Side-chain swaps in a minibinder against a Fido domain-containing protein

The target is a Fido domain-containing protein from Methanoregula sp.

Target sequence: MGTPHAGYAAEDPPCAINSGFMSCRCVPVQAAWGGAVMQDVSLELIVNIHRNVLADSQADLRIVSEGNLHQLVFQANLTDNPFSRAALVFWSLCAYPAFREGNRRTAHRLAEKILDSAGCRVDLPCPDVRALVQGIDAFTVEPEDVERAFRRSASLVS

Starting binder sequence: MIDKEIDKIFAELFSEAYKLYLKLKKEGNYEELEKKLKYFLKLFKAWDKYNDLFREEYEKRYGSW

Modelled complex:
Amino acid sequence: MGTPHAGYAAEDPPCAINSGFMSCRCVPVQAAWGGAVMQDVSLELIVNIHRNVLADSQADLRIVSEGNLHQLVFQANLTDNPFSRAALVFWSLCAYPAFREGNRRTAHRLAEKILDSAGCRVDLPCPDVRALVQGIDAFTVEPEDVERAFRRSASLVS
Amino acid sequence: MIDKEIDKIFAELFSEAYKLYLKLKKEGNYEELEKKLKYFLKLFKAWDKYNDLFREEYEKRYGSW
């Protein structure tokens, strides 16, 4: 579990965005130069994504642990860059499920949403996603390992 | 599969702690926020101790990807 630094610096990113062209790798603006506010994670966001990943199924939508959801919201919003945040939510829902069904799909889609909101897309092939999940299940993959995988696979969006 | 009373207690504790964190951050009261960080860390550690048991029970009952 990470110990978050609460502050966000107000300075602009060193890698200025030029009309949707990539000027550098997907470097989190808040971490690199203490810049803009990231999208906050909320219970509503998590639940909406969960509903969407199960939308065309007769899946059980029950929340089996509200504690895990509230813990996730608090812990995620303590992170200071989108890659750390996306990695933490991915790891947490895979390691500590909150829903009856769809935890891993929700974890993946939520991580993608966080990165997409920061202007980044992660294109991990399904085998690589499965390997991350398997490592999380075995506690041999930590949130920092997930973050590295996301950073290696990320590209700028737009 | 998770003890509902314990889960509800942790849900309320995390919700209250997060609201306090947000209040202190918005006010710029970083001195009090630093004092509360020890409390928040204890809360996270307590929850971690219960989650390993609940995770194993969850996988036995539900399983899925």

Every structure and every effect on binding described here is predicted by computation, and none has been measured.

The first mutant of the binder is Tyr18→Trp + Phe40→Leu. Tyr18 lies against target Val73, Phe74 and Asn77, hydrogen-bonding to the last, and Phe40 also touches Phe74. Relative to the parent sequence, meaning the best design so far, the pair is computed to be unfavorable. Both new residues still meet Phe74, and Trp18 reaches target Leu78, but the hydrogen bond and the Val73 contact disappear as the binder shifts. Losing the tyrosine hydroxyl may contribute, though the swaps cannot be judged separately.

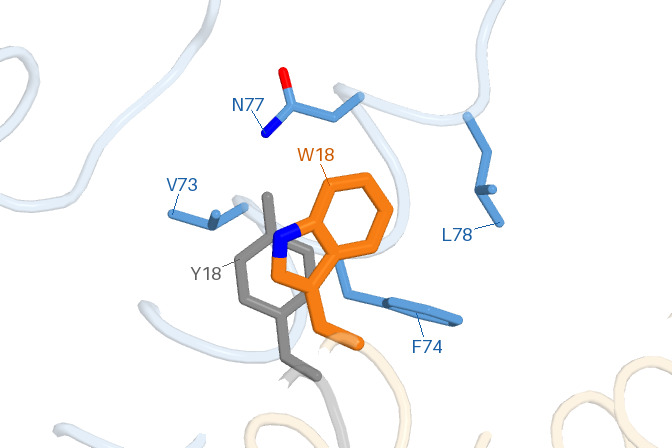
Tyr18→Trp, with the old side chain gray, the new one orange, and target Val73, Phe74, Asn77 and Leu78 blue. Throughout, dashed lines are the polar contacts of just the one model drawn; the discussion ignores those that don't recur across predictions.

Asp7→Ala removes a carboxylate that hydrogen-bonds to target Ser65 and the backbone of Glu66 and Gly67. The swap is computed to be unfavorable. Ala7 makes only a backbone hydrogen bond to Gly67, and the binder moves. Aspartate probably suits this spot because a target helix begins here, exposing backbone NH groups that welcome a negative charge.

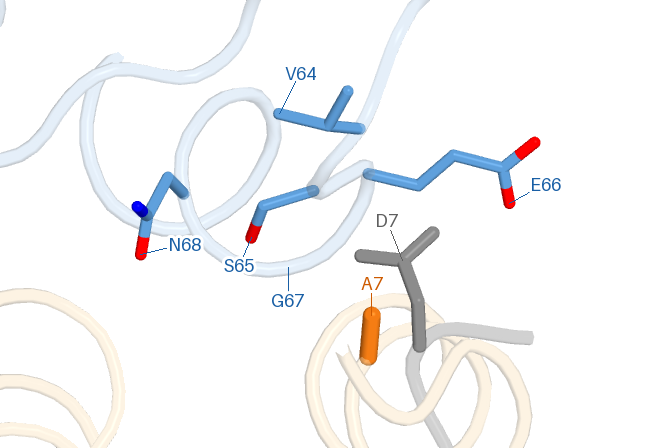
Asp7→Ala beside target Ser65, Glu66 and Gly67.

Trp47→Asp replaces a ring that rests on target Gly67, Asn68 and Gln71 and hydrogen-bonds to Asn68. The computed effect is strongly unfavorable, and no reliable complex emerges. A short, charged side chain presumably cannot cover the surface that the broad indole covers.

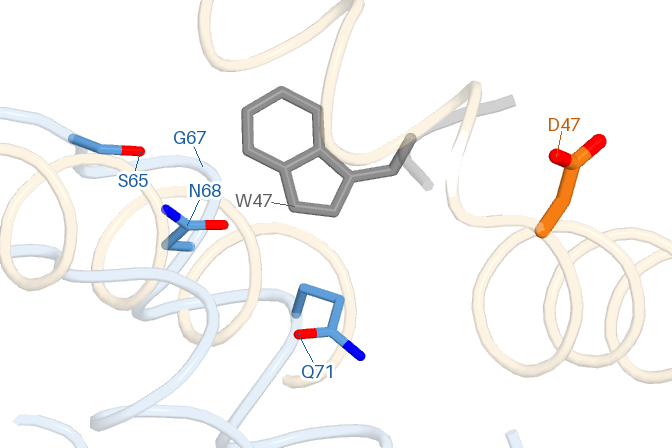
Trp47→Asp, overlaid on the parent pose, near target Gly67, Asn68 and Gln71.

Trp47→Asn + Asn51→Leu changes that tryptophan along with Asn51, which hydrogen-bonds to target Asn68 and touches Tyr96. This too is computed to be highly unfavorable, leaving the binder's placement uncertain. Given the previous mutant, losing the indole could be explanation enough.

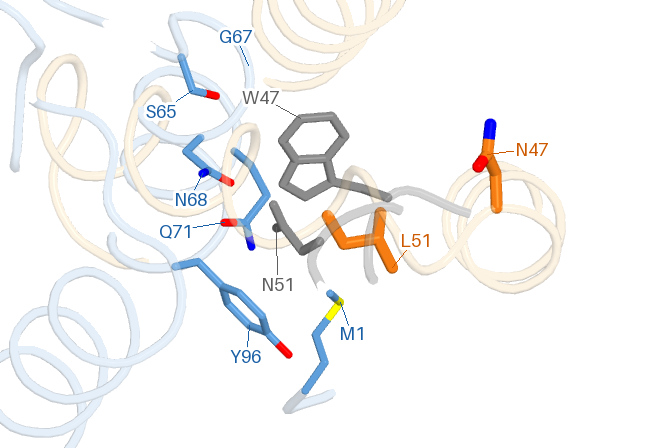
Trp47→Asn + Asn51→Leu, overlaid on the parent pose, near target Asn68, Gln71 and Tyr96.

In Asp7→Tyr + Ala11→Lys, the helix-capping aspartate changes together with an alanine that sits against target Glu66 and His70. The prediction is strongly unfavorable, with no dependable binding arrangement. Both swaps add bulk where the chains lie close, so crowding may compound the loss of the carboxylate.

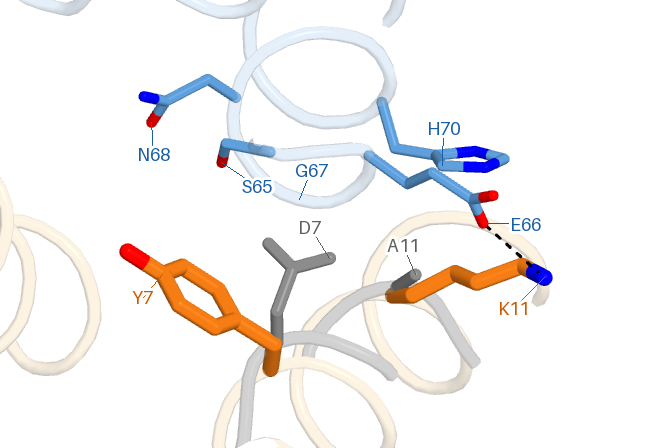
Asp7→Tyr + Ala11→Lys beside target Ser65, Glu66 and His70.

Asp7→Ala + Trp65→Ile again removes the carboxylate and also alters the binder's terminal residue, which contacts target Arg104 and Val133. Together they are computed to be unfavorable. Ala7 only grazes target Ser65 and Gly67, while Ile65 meets Pro97 and makes a backbone hydrogen bond to Arg104. Since Ala7 alone already carries a penalty, the isoleucine's share is unclear.

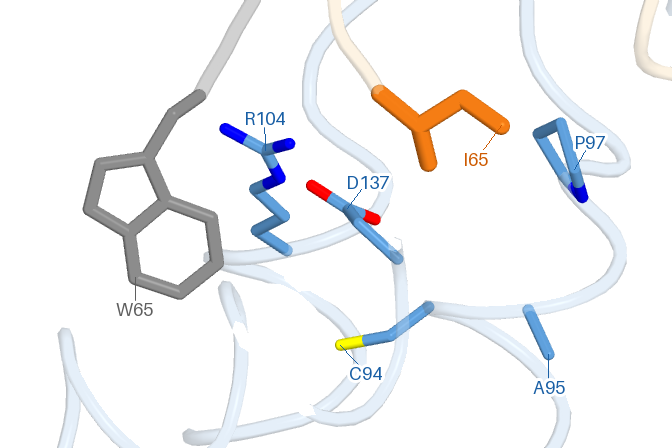
Trp65→Ile, with the parent overlaid on the new pose, near target Pro97 and Arg104.

Lys25→Trp changes a binder residue with no lasting target contact. It is computed to be roughly neutral and is not kept. Trp25 reaches target Val27 and Pro28, and binder Tyr21 also picks up Pro28, so extra contact at this edge apparently adds little.

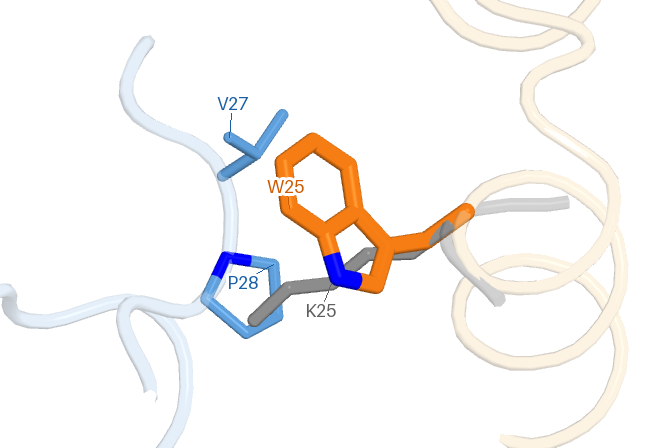
Lys25→Trp, with the parent overlaid on the new pose, near target Val27 and Pro28.

Asn51→Leu now appears alone, replacing the amide that bonds to target Asn68 and leans on Tyr96. The swap is computed to be favorable and enters the parent sequence. Leu51 gives up the hydrogen bond but stays on Tyr96, which binder Tyr58 now touches in place of Arg55. A nonpolar side chain probably suits this aromatic neighbor better. The result also points to Trp47→Asn as the problem in the earlier pair.

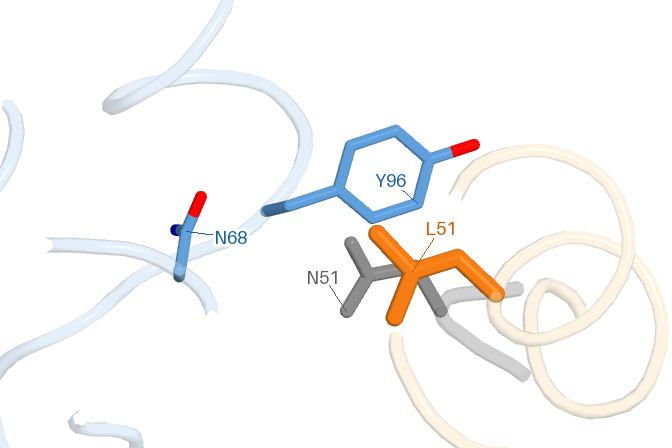
Asn51→Leu beside target Asn68 and Tyr96.

Asp7→Tyr + Trp65→Tyr replaces the aspartate at target Ser65 and a tryptophan that now only brushes target Arg104. The mutant is computed to be strongly unfavorable, and its position on the target is unresolved. Losing the aspartate's hydrogen bonds seems the likelier cause.

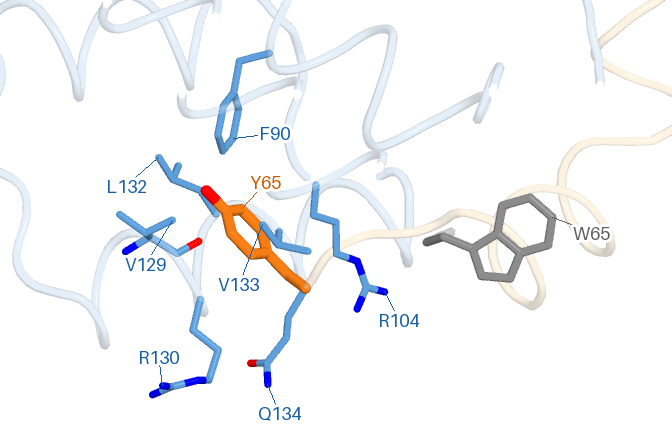
Trp65→Tyr, overlaid on the parent pose, near target Arg104, Val129 and Val133.

Asp7→Tyr by itself changes only the partner of target Ser65, Glu66 and Gly67. Again the computed effect is strongly unfavorable, without a trustworthy complex. This swap could therefore account for both pairs that contain it. Tyrosine appears more disruptive than alanine, plausibly because it adds bulk as well as removing the charge.

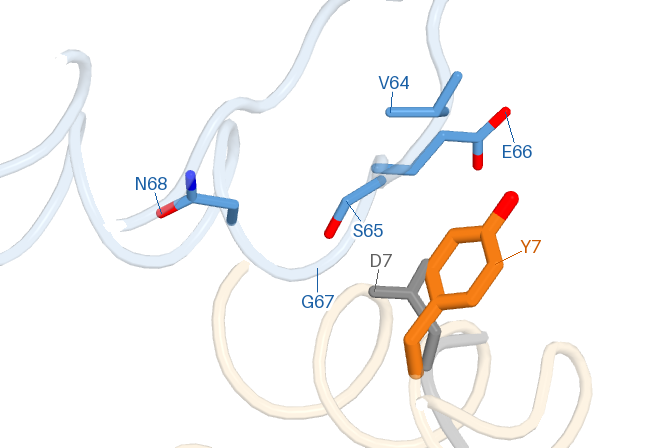
Asp7→Tyr, overlaid on the parent pose, near target Ser65, Glu66 and Gly67.

Asp7→Glu + Glu59→Asp keeps both charges while lengthening the capping residue and shortening one that touches target Phe139. The pair is computed to be highly unfavorable, with no well-defined placement. An extra methylene at position 7 could push the carboxylate out of hydrogen-bonding position, although Asp59 may share the responsibility.

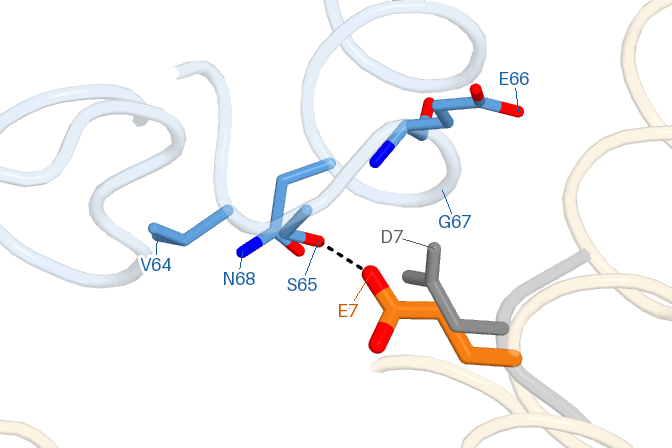
Asp7→Glu beside target Ser65, Glu66 and Gly67.

Phe44→Leu + Trp47→Leu exchanges two rings on the binder's second helix. Phe44 contacts target Gln71, Phe74, Gln75 and Leu78, and Trp47 covers Gly67, Asn68 and Gln71. The predicted outcome is strongly unfavorable, and no convincing complex forms. Hydrophobicity alone seems insufficient, with ring size or shape probably mattering in at least one position.

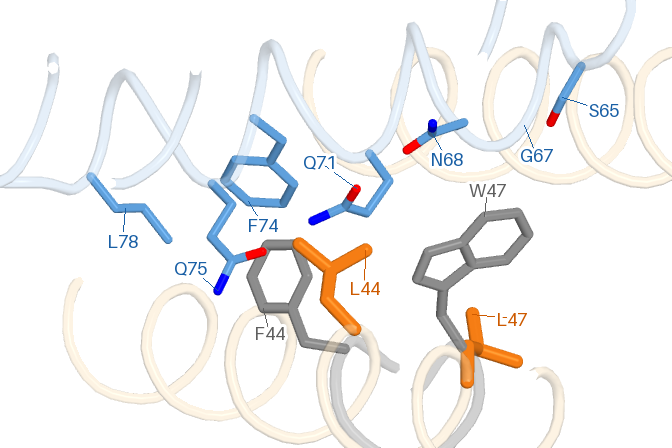
Phe44→Leu + Trp47→Leu, overlaid on the parent pose, near target Asn68, Gln71 and Phe74.

Tyr62→His + Gly63→Ser alters the binder near its tail, where Tyr62 lightly touches target Arg100 and Gly63 makes a backbone hydrogen bond to Arg104. This mutant is computed to be favorable, and both swaps are carried forward. His62 has no persistent contact at this stage, Ser63 rests against Arg104, and the binder shifts so that Trp47 regains its hydrogen bond to target Asn68. Replacing a flexible glycine may steady the tail, but neither swap is tested alone.

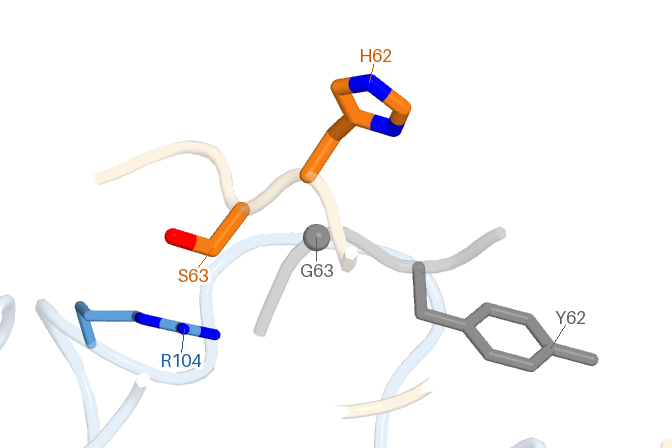
Tyr62→His + Gly63→Ser, with the parent overlaid on the new pose, near target Arg104.

In Ala17→Ser + Asp48→Tyr, the old alanine touches target Phe74 and the old aspartate just reaches Gln71. The computed effect is about neutral, so the parent sequence stands. Ser17 stays on Phe74, while Tyr48 hydrogen-bonds to target Gln71 and Gln75 and meets Tyr96. These gains may be offset by binder Tyr58 and Glu59 leaving target Phe139.

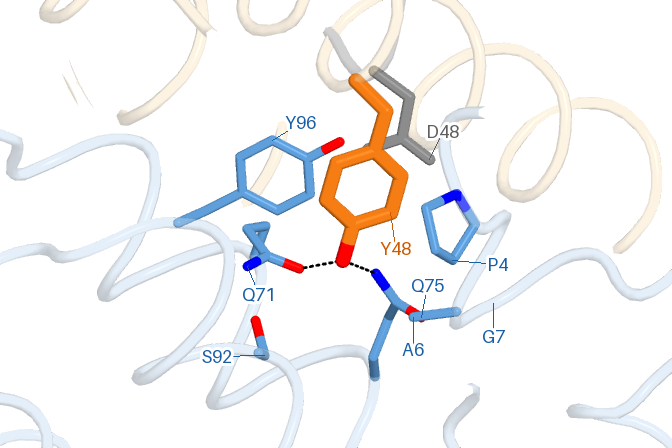
Asp48→Tyr beside target Gln71, Gln75 and Tyr96.

Leu51→Trp enlarges the residue lying on target Tyr96. It is computed to be unfavorable. Trp51 touches both Asn68 and Tyr96, but binder Trp47 slips off target Gly67, and Tyr58 loses target Tyr96 and Phe139. With leucine preferred over both asparagine and tryptophan, the site appears to want a nonpolar group of moderate size.

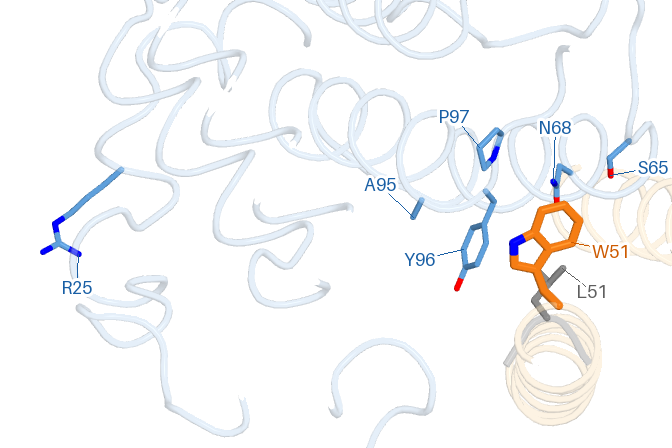
Leu51→Trp beside target Asn68, Tyr96 and Pro97.

Phe14→Leu + Trp47→Pro replaces a ring on target His70 and Gln71 along with the indole on Gly67, Asn68 and Gln71. The combination is computed to be strongly unfavorable, and the binder cannot be placed reliably. Besides removing the indole, proline lacks a backbone NH and may distort the binder's second helix.

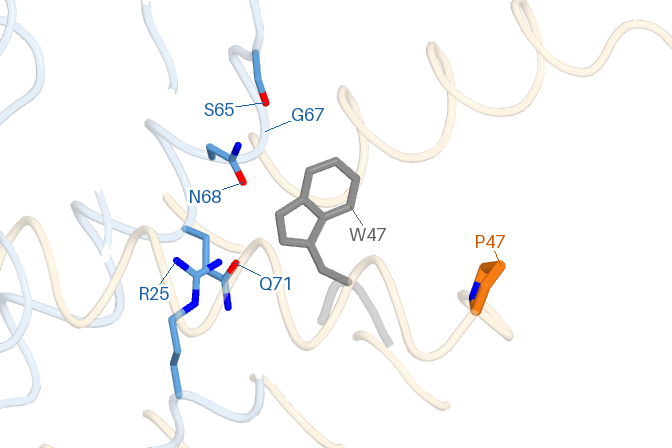
Trp47→Pro, overlaid on the parent pose, near target Gly67, Asn68 and Gln71.

Phe14→Ser + Trp47→Lys puts polar residues at the same two positions around target Gln71. The prediction is again highly unfavorable, with no credible bound arrangement. Neither residue offers a flat nonpolar face, though the known sensitivity of position 47 obscures what Phe14 contributes.

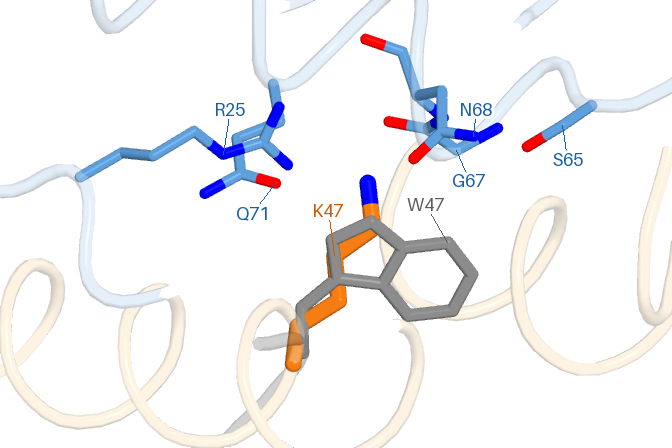
Trp47→Lys, overlaid on the parent pose, near target Gly67, Asn68 and Gln71.

Ala17→Ser + Leu33→Ala changes the alanine on target Phe74 and a leucine with no regular target contact. The pair is computed to be favorable and joins the parent sequence. Ser17 only skims Phe74, but the binder resettles, bringing Leu37 onto target Phe74 and Leu78 and Phe14 onto Gly67, while Phe44 leaves Phe74 and Gln75. The swapped residues' own contacts do not explain the gain, which may come from this repositioning.

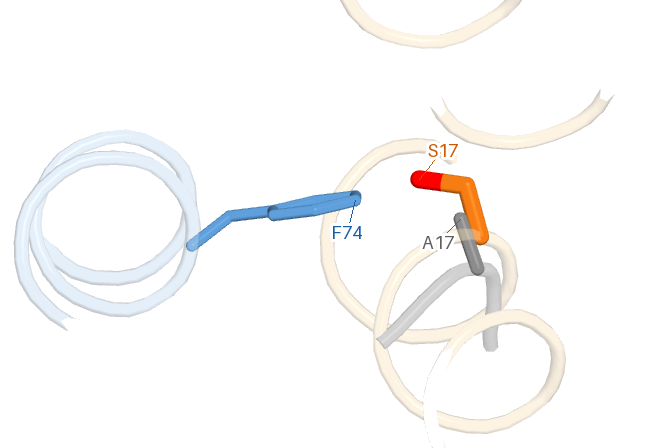
Ala17→Ser beside target Phe74.

Phe14→Ser + Asp48→Trp replaces a ring now spanning target Gly67, His70 and Gln71, and an aspartate now hydrogen-bonded to Tyr96. It is computed to be strongly unfavorable. Ser14 keeps only His70, while Trp48 spreads over target Gln71, Gln75, Trp91 and Tyr96, and binder Phe40 and Phe44 lose contacts there. The missing ring, displacement by the new one, or both may be responsible.

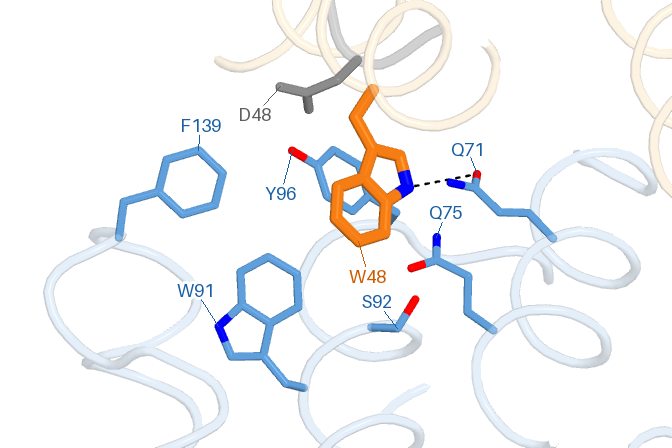
Asp48→Trp beside target Gln71, Gln75, Trp91 and Tyr96.

The best design overall carries Ala17→Ser + Leu33→Ala + Asn51→Leu + Tyr62→His + Gly63→Ser. It is computed to be far more favorable than the start, and its interface is predicted with confidence.

Final binder sequence: MIDKEIDKIFAELFSESYKLYLKLKKEGNYEEAEKKLKYFLKLFKAWDKYLDLFREEYEKRHSSW

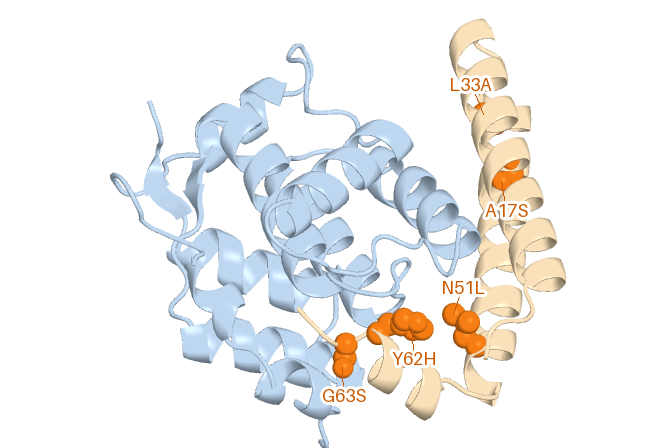
The final complex, with the target pale blue, the binder pale orange, and side chains that differ from the start as orange spheres.

Against this target, the predictions most clearly favor two binder anchors: Asp7, hydrogen-bonded to target Ser65 and the backbone of Glu66 and Gly67, and Trp47, covering Gly67 and bonding to Asn68. Every mutant that replaces either is computed to be unfavorable. Beside target Tyr96, they favor a medium-sized nonpolar residue, leucine, at binder position 51.

The target helix from His70 to Leu78 is modelled with a largely aromatic cover of binder Phe14, Tyr18, Tyr21, Leu37, Phe40 and Phe44, with Tyr18 also bonding to Asn77. Keeping these looks prudent, although none is swapped alone. In the final model, binder Tyr58 and His62 lie on target Val64 and Pro97, and Ser63 and Trp65 meet Arg104. Binder His62 with Ser63, like Ser17 with Ala33, is supported only as a pair.

The predictions argue against altering the carboxylate at position 7, trading the central rings for smaller or charged side chains, and overfilling position 51. They also give no reason to add rings merely to touch more of the target, since the mutants doing so at binder positions 25 and 48 bring no computed gain.